The target is UPF0738 protein GFC30_1164, from Bacillaceae.

Target sequence: MRKTIRITRTEKRGNELWLVSDIPSFSTEGAVPKCYMLVNSDEQAFVYIIEKGDEFVYVSIPQPCWKEIKEVLTEPLTVWLRAGTNELELIGFSEELAYLIDNIAGNANYGEEMEKAVKETFLT

Starting minibinder sequence: NPQIDALKAVIARIPSASKAEAYELAAEADRRFLSIFQQTDADPSLSRREKARLRDAARNLWEEVQRLNDAVDGQ

Modelled complex:
């Protein structure tokens, strides 16, 4: 079973955008960012990869959070995870998000619903 | 692409595996998936378009593993 941390809200702190999971199912202490993002098109979520020990942990950013993360495409924000009390910079987040948005627009491989949601949120 | 083929071979074993083996195969698939991303990005012989296609193919296989894991969890 894959370990997933679902983001429930964001907070902006100056030049930092925080992705927050207040009560994560497991600890992220000692995790390192892997600097790549994925797409879960069935759940309409962007997914950032972190690694703890020999395991991957997936930070899921569902569609309700997308309007708030859009700012990383136009402003020099660093992106941070707060999972309970653990804090971790998600290195490469803005670059990977921009790449995925460009890739998804007009690409049938991601499915019509994902493509539509991305266009409506990020390209309007 | 031999790395995509190897990843597909790992994934193909998941439906017939025990629950514990299926999770181990999925973890192996995840390591192979990340390796494909890293090696694709580092390969100077690939155009931007080829890199995008390979990363998309690997990403789609990542989603396939998610669906297989969901089916295993429902057993």
């Amino acid at each position: 079973m894959r370990k997933t941390i679902r983001i429930t809200r964001t907070e902006k702190r100056g030049n930092e955008l925080w992705l927050v999971s207040d009560i994560p199912s497991f600890s992220t202490e000692g995790a390192v960012p892997k600097c790549y993002m994925l797409v879960n098109s069935d759940e309409q979520a962007f997914v950032y990869i972190i690694e703890k020990g020999d395991e991957f942990v997936y930070v899921s950013i569902p569609q309700p959070c997308w309007k708030e993360i859009k700012e990383v495409l136009t402003e020099p924000l660093t992106v941070w995870l707060r999972a309970g009390t653990n804090e971790l910079e998600l290195i490469g987040f803005s670059e990977e998000l921009a790449y995925l948005i460009d890739n998804i627009a007009g690409n049938a491989n991601y499915g019509e619903e994902m493509e539509k949601a991305v266009k409506e949120t990020f390209l309007t | 692409n031999p790395q995509i083929d190897a990843l597909k071979a790992v994934i193909a074993r998941i439906p017939s595996a025990s629950k514990a083996e299926a999770y181990e195969l999925a973890a192996e698939a995840d390591r192979r998936f990340l390796s494909i991303f890293q090696q694709t990005d580092a390969d100077p012989s690939l155009s931007r378009r080829e890199k995008a296609r390979l990363r998309d193919a690997a990403r789609n296989l990542w989603e396939e593993v998610q669906r297989l894991n969901d089916a295993v969890d429902g057993q």

All structures and binding outcomes here come from computed models of the complex, not from measurements.

Problem: Binder Phe37 rests against target Tyr36, while binder Trp62 touches target Leu38 and Val47 and hydrogen-bonds with Arg2 and Tyr58. What do the mutations F37V and W62Y do together?

Solution: Predicted binding is greatly reduced, so the start remains the running best. Val37 still meets Tyr36, but Tyr62 keeps only the packing against Arg2 and Leu38. Either smaller side chain could be responsible.

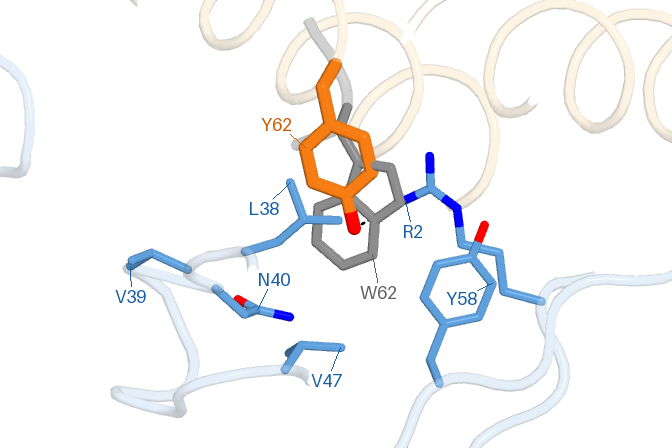
W62Y, with the old side chain gray, the new one orange, and target residues including Arg2, Leu38 and Tyr58 blue. These views use one predicted model apiece and draw its polar contacts as dashes; the discussion ignores those that don't recur across predictions.

Problem: Binder Arg55 lies against target Tyr36 and Tyr99 and forms a salt bridge with Glu96. How does R55K fare?

Solution: Predicted binding is improved, and R55K is carried forward. Lys55 touches only Tyr99, while binder Arg59 takes over the bridge to Glu96. The gain may come from this rearrangement.

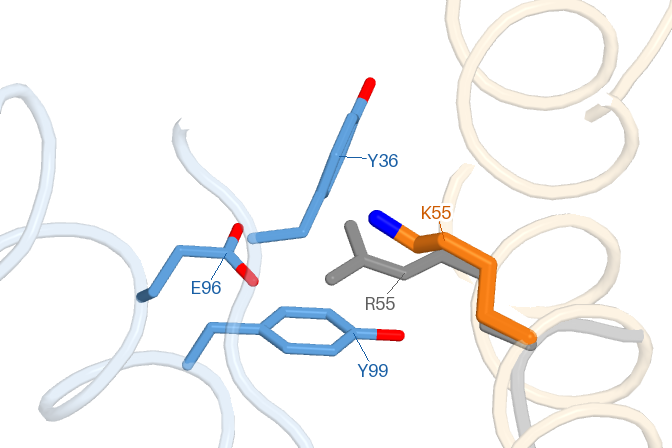
R55K beside target Tyr36, Glu96 and Tyr99.

Problem: Binder Lys55 touches target Tyr99, and binder Glu63 meets target Asn40 and hydrogen-bonds to Ser41, near the like charge of Asp42. What follows from K55S with E63I?

Solution: The model finds this variant much less likely to bind. Ser55 makes no lasting contact, Ile63 only grazes the target, and binder Arg59 loses its bridge to target Glu96. Losses at both sites may contribute.

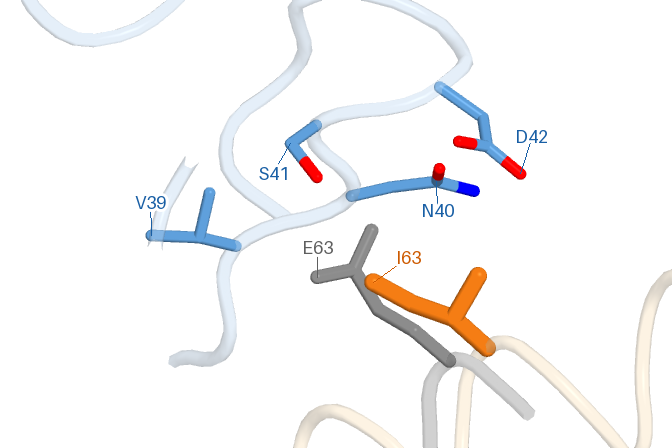
E63I beside target Asn40, Ser41 and Asp42.

Problem: Binder Asp30, on helix 2, forms a salt bridge with target Arg2, touches Phe56 and hydrogen-bonds to Tyr58. What does D30Q do?

Solution: Predicted binding is sharply reduced. The model cannot place this variant reliably, so its contacts are unknown. Removing the charge that pairs with Arg2 is a plausible cause.

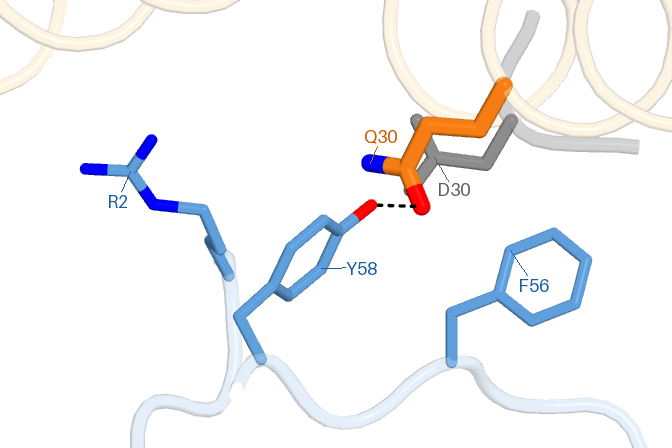
D30Q with target Arg2, Phe56 and Tyr58.

Problem: Binder Trp62, on helix 3, lies against target Arg2, Leu38, Val47 and Tyr58. What is the effect of W62G?

Solution: Binding becomes far less likely, by the model. Gly62 merely brushes Arg2. Removing the indole probably leaves a hydrophobic patch uncovered, and glycine may also loosen the helix.

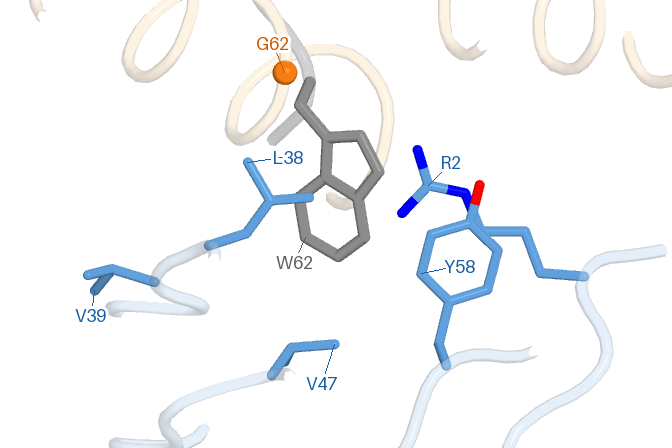
W62G among target Arg2, Leu38, Val47 and Tyr58.

Problem: Binder Trp62 also has a backbone hydrogen bond with target Arg2. What happens with W62Y alone?

Solution: Predicted binding is reduced. Tyr62 reaches target Arg2, Leu38 and Tyr58, but loses Val47 and the backbone bond. One ring seems to fill this site less well than two.

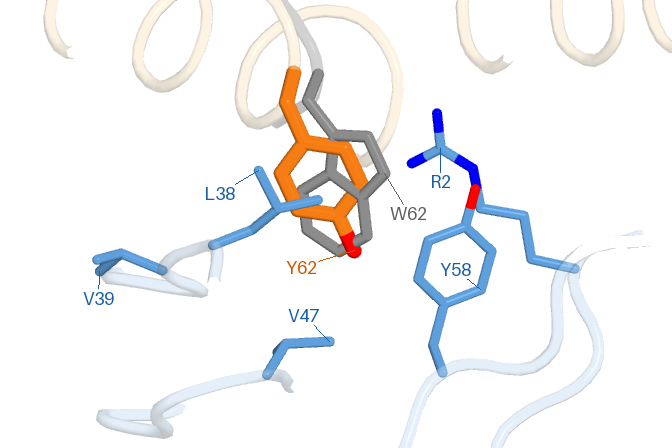
W62Y among target Arg2, Leu38, Val47 and Tyr58.

Problem: Binder Phe37 touches target Tyr36 and Leu38, while binder Glu63 hydrogen-bonds to target Ser41 near Asp42. How do F37L and E63M fare together?

Solution: Predicted binding is improved, and both join the running best. Leu37 packs against Tyr36 and adds a backbone hydrogen bond to it, while Met63 lies against target Asn40 and Asp42. Relief of charge repulsion may help, though neither mutation is tested alone.

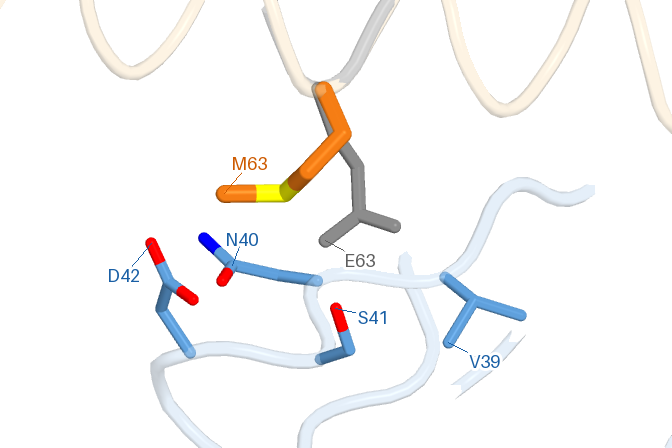
E63M near target Asn40, Ser41 and Asp42.

Problem: Binder Ala26, on helix 2, has no consistent contact with the target. Does A26I matter?

Solution: The variant is more likely to bind, by the model, and A26I is kept. Ile26 only skims target Arg2, but binder Asn69 now touches that residue and hydrogen-bonds to its backbone. The benefit may therefore be indirect.

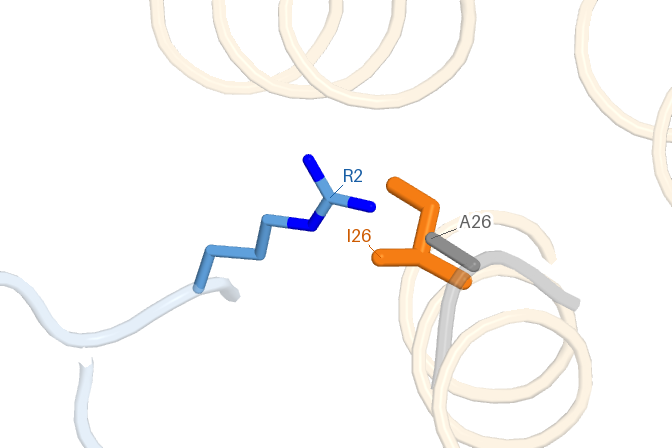
A26I near target Arg2.

Problem: Binder Asp30 pairs with target Arg2, and binder Leu37 sits against target Tyr36. What comes of D30E with L37M?

Solution: Predicted binding is greatly reduced. Met37 preserves the Tyr36 contacts, and Glu30 still meets target Phe56 and Tyr58, but both Glu30 and binder Trp62 lose Arg2. The longer acid may disturb that site, although L37M could share the blame.

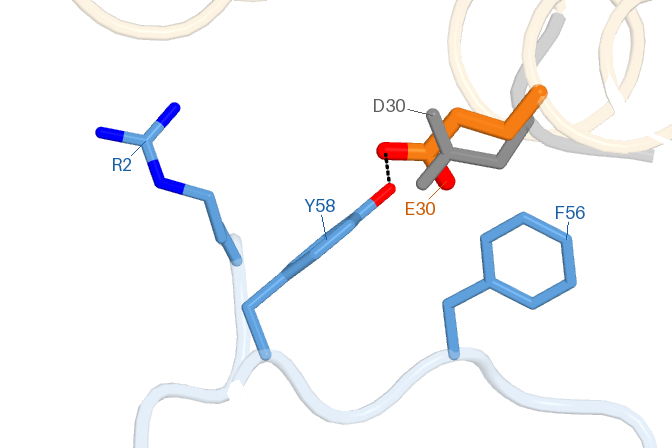
D30E with target Arg2, Phe56 and Tyr58.

Problem: Binder Trp62 spans target Arg2, Leu38, Asn40, Val47 and Tyr58, and binder Arg67 forms a salt bridge with target Asp42. What do W62L and R67Y do?

Solution: The model makes binding much less likely. Leu62 retains only Leu38, and Tyr67 just grazes target Asp42 and Asn109. Lost packing and the lost bridge may both count.

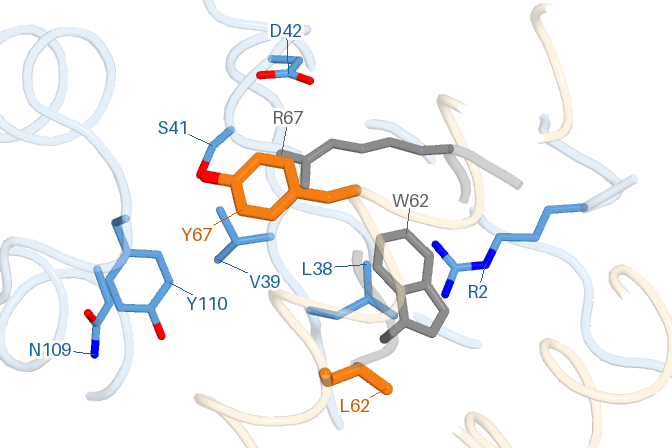
W62L and R67Y with target Arg2, Leu38, Asp42 and Asn109.

Problem: Binder Asp56 hydrogen-bonds to target Asn103 and Tyr110. How does D56W compare?

Solution: Predicted binding is essentially unchanged, so Asp56 stays. Trp56 leans on target loop residues Asn109 and Tyr110, and this packing perhaps offsets the missing hydrogen bonds.

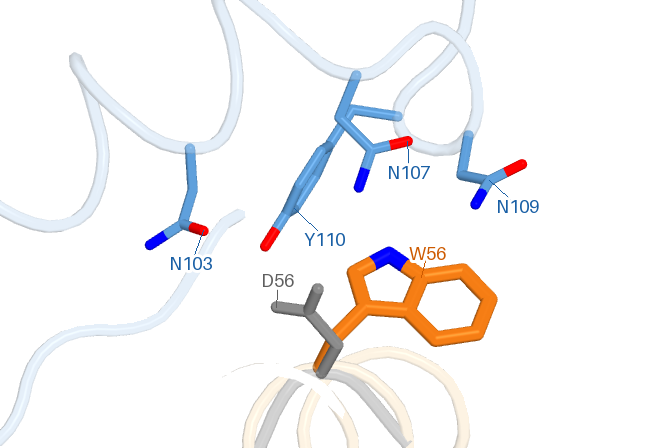
D56W near target Asn103, Asn109 and Tyr110.

Problem: Binder Phe33 touches target Leu38, and binder Leu37 touches target Tyr36. What is the effect of F33Y with L37E?

Solution: Predicted binding is reduced. Tyr33 keeps Leu38 and Glu37 hydrogen-bonds to Tyr36, but binder Gln38 and Asp41 lose hold of that tyrosine. Added polarity at either position may suit this largely hydrophobic patch poorly.

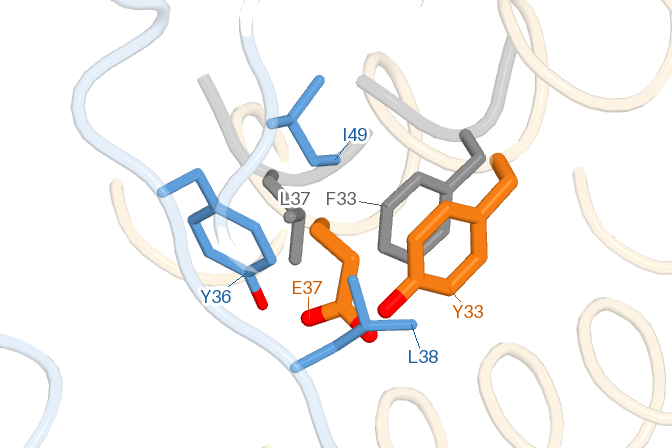
F33Y and L37E beside target Tyr36, Leu38 and Ile49.

Problem: Binder Arg59 pairs with target Glu96, touches Leu100 and hydrogen-bonds to the Met37 backbone, while binder Val65 meets target Arg2. What do R59I and V65E do?

Solution: Predicted binding is about the same, and neither is kept. Ile59 trades the arginine's contacts for packing against target Leu38 and Tyr110, while Glu65 forms a salt bridge with Arg2. Gains and losses may cancel.

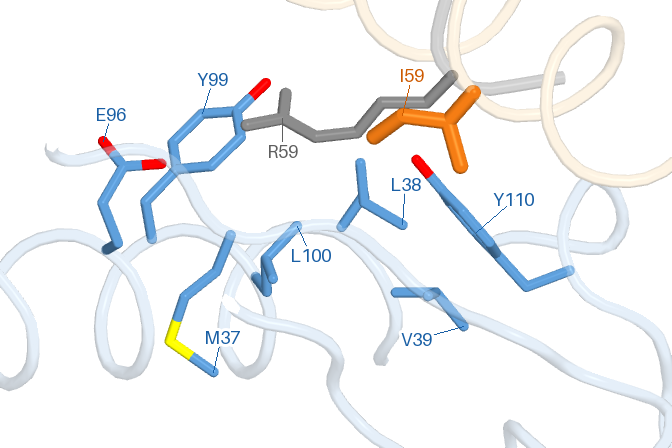
R59I among target Leu38, Glu96, Leu100 and Tyr110.

Problem: Binder Gly74, near the end of helix 3, makes no lasting target contact. What does G74A change?

Solution: Predicted binding is effectively unchanged, and the running best stands. Ala74 also fails to engage the target, which probably explains the result.

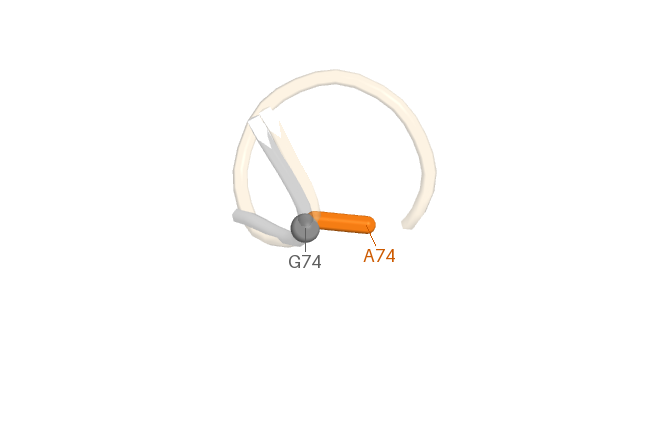
G74A, with no target residue close enough to draw.

Problem: In the running best, binder Trp62 hydrogen-bonds with target Arg2 and Tyr58 and covers Leu38, Asn40 and Val47. How does W62Y fare in this setting?

Solution: Predicted binding is greatly reduced. Tyr62 hydrogen-bonds to Arg2 and touches Leu38, but misses the other three. Tyrosine again appears unable to match the indole's breadth.

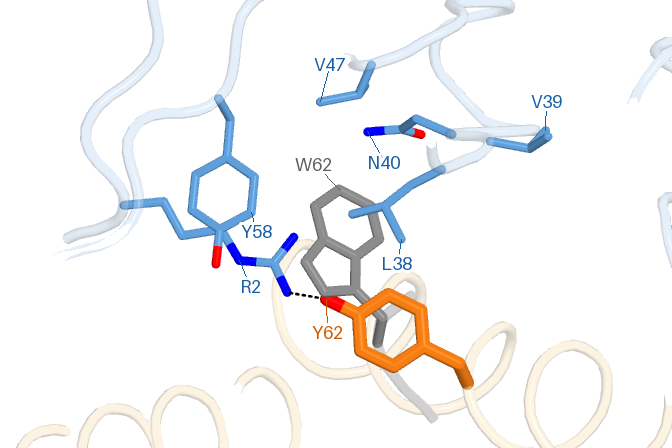
W62Y with target Arg2, Leu38, Asn40, Val47 and Tyr58.

Problem: Binder Phe33 rests on target Leu38, while binder Gly74 has no regular target partner. What follows from F33I with G74A?

Solution: Predicted binding is improved, and both are carried forward. Ile33 lightly touches target Arg2 and Leu38, Ala74 remains unengaged, and binder Asp56 gains packing against target Tyr110. Since G74A alone makes little difference, F33I is the likelier cause, though its contacts do not explain why.

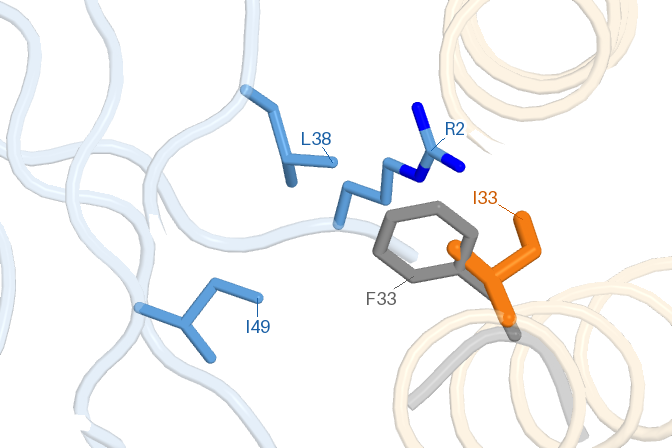
F33I near target Arg2, Leu38 and Ile49.

Problem: Binder Arg59 still engages target Met37, Glu96 and Leu100. What does R59Q do?

Solution: The variant is about as likely to bind, by the model, so Arg59 stays. Gln59 touches target Leu38, Val39 and Tyr110 and hydrogen-bonds to the Val39 backbone, which may make up for the lost salt bridge.

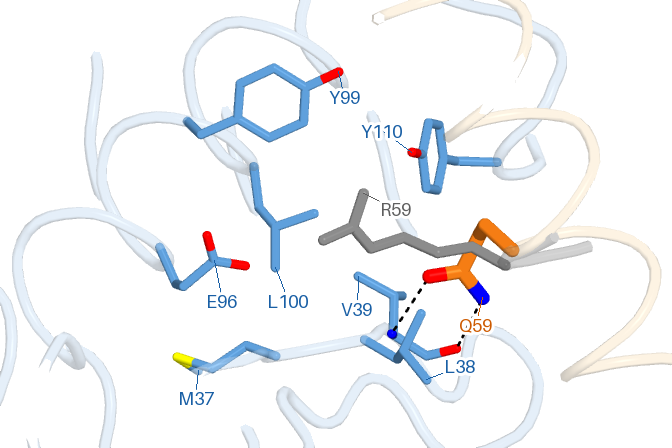
R59Q among target Leu38, Val39, Glu96 and Tyr110.

The overall best design carries A26I, F33I, F37L, R55K, E63M and G74A, and its predicted binding is greatly improved over the start.

Final sequence: NPQIDALKAVIARIPSASKAEAYELIAEADRRILSILQQTDADPSLSRREKARLKDAARNLWMEVQRLNDAVDAQ

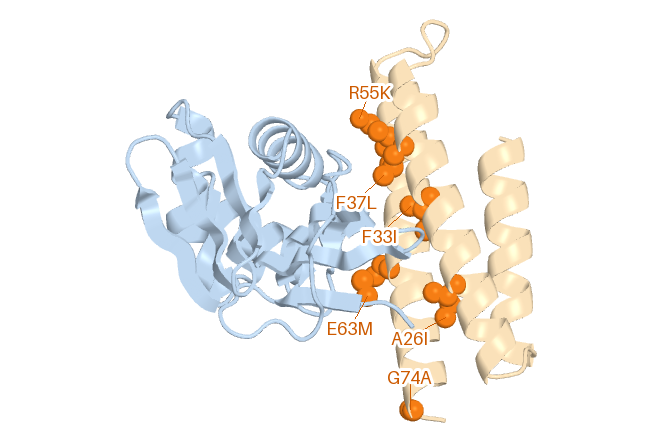
The final complex, with the target pale blue, the binder pale orange and side chains that differ from the start as orange spheres.

The predictions favor a binder whose helices 2 and 3 hold target Arg2 and the strand surface around Leu38 and Tyr58. Binder Trp62 supplies the broad aromatic face, and binder Asp30 the short acid that pairs with Arg2. Around them, the favored binder has nonpolar Ile26 and Ile33, Leu37 against target Tyr36, Lys55 against target Tyr99, and uncharged Met63 beside target Asp42, though Ile33, Leu37 and Met63 are supported only by paired mutations. Binder positions 56 and 59 accept quite different side chains that find alternative contacts.

The predictions argue most clearly against shrinking binder Trp62 or replacing Asp30. On the weaker evidence of paired mutations, they also disfavor added polarity at binder positions 33 and 37, and serine at 55 combined with isoleucine at 63.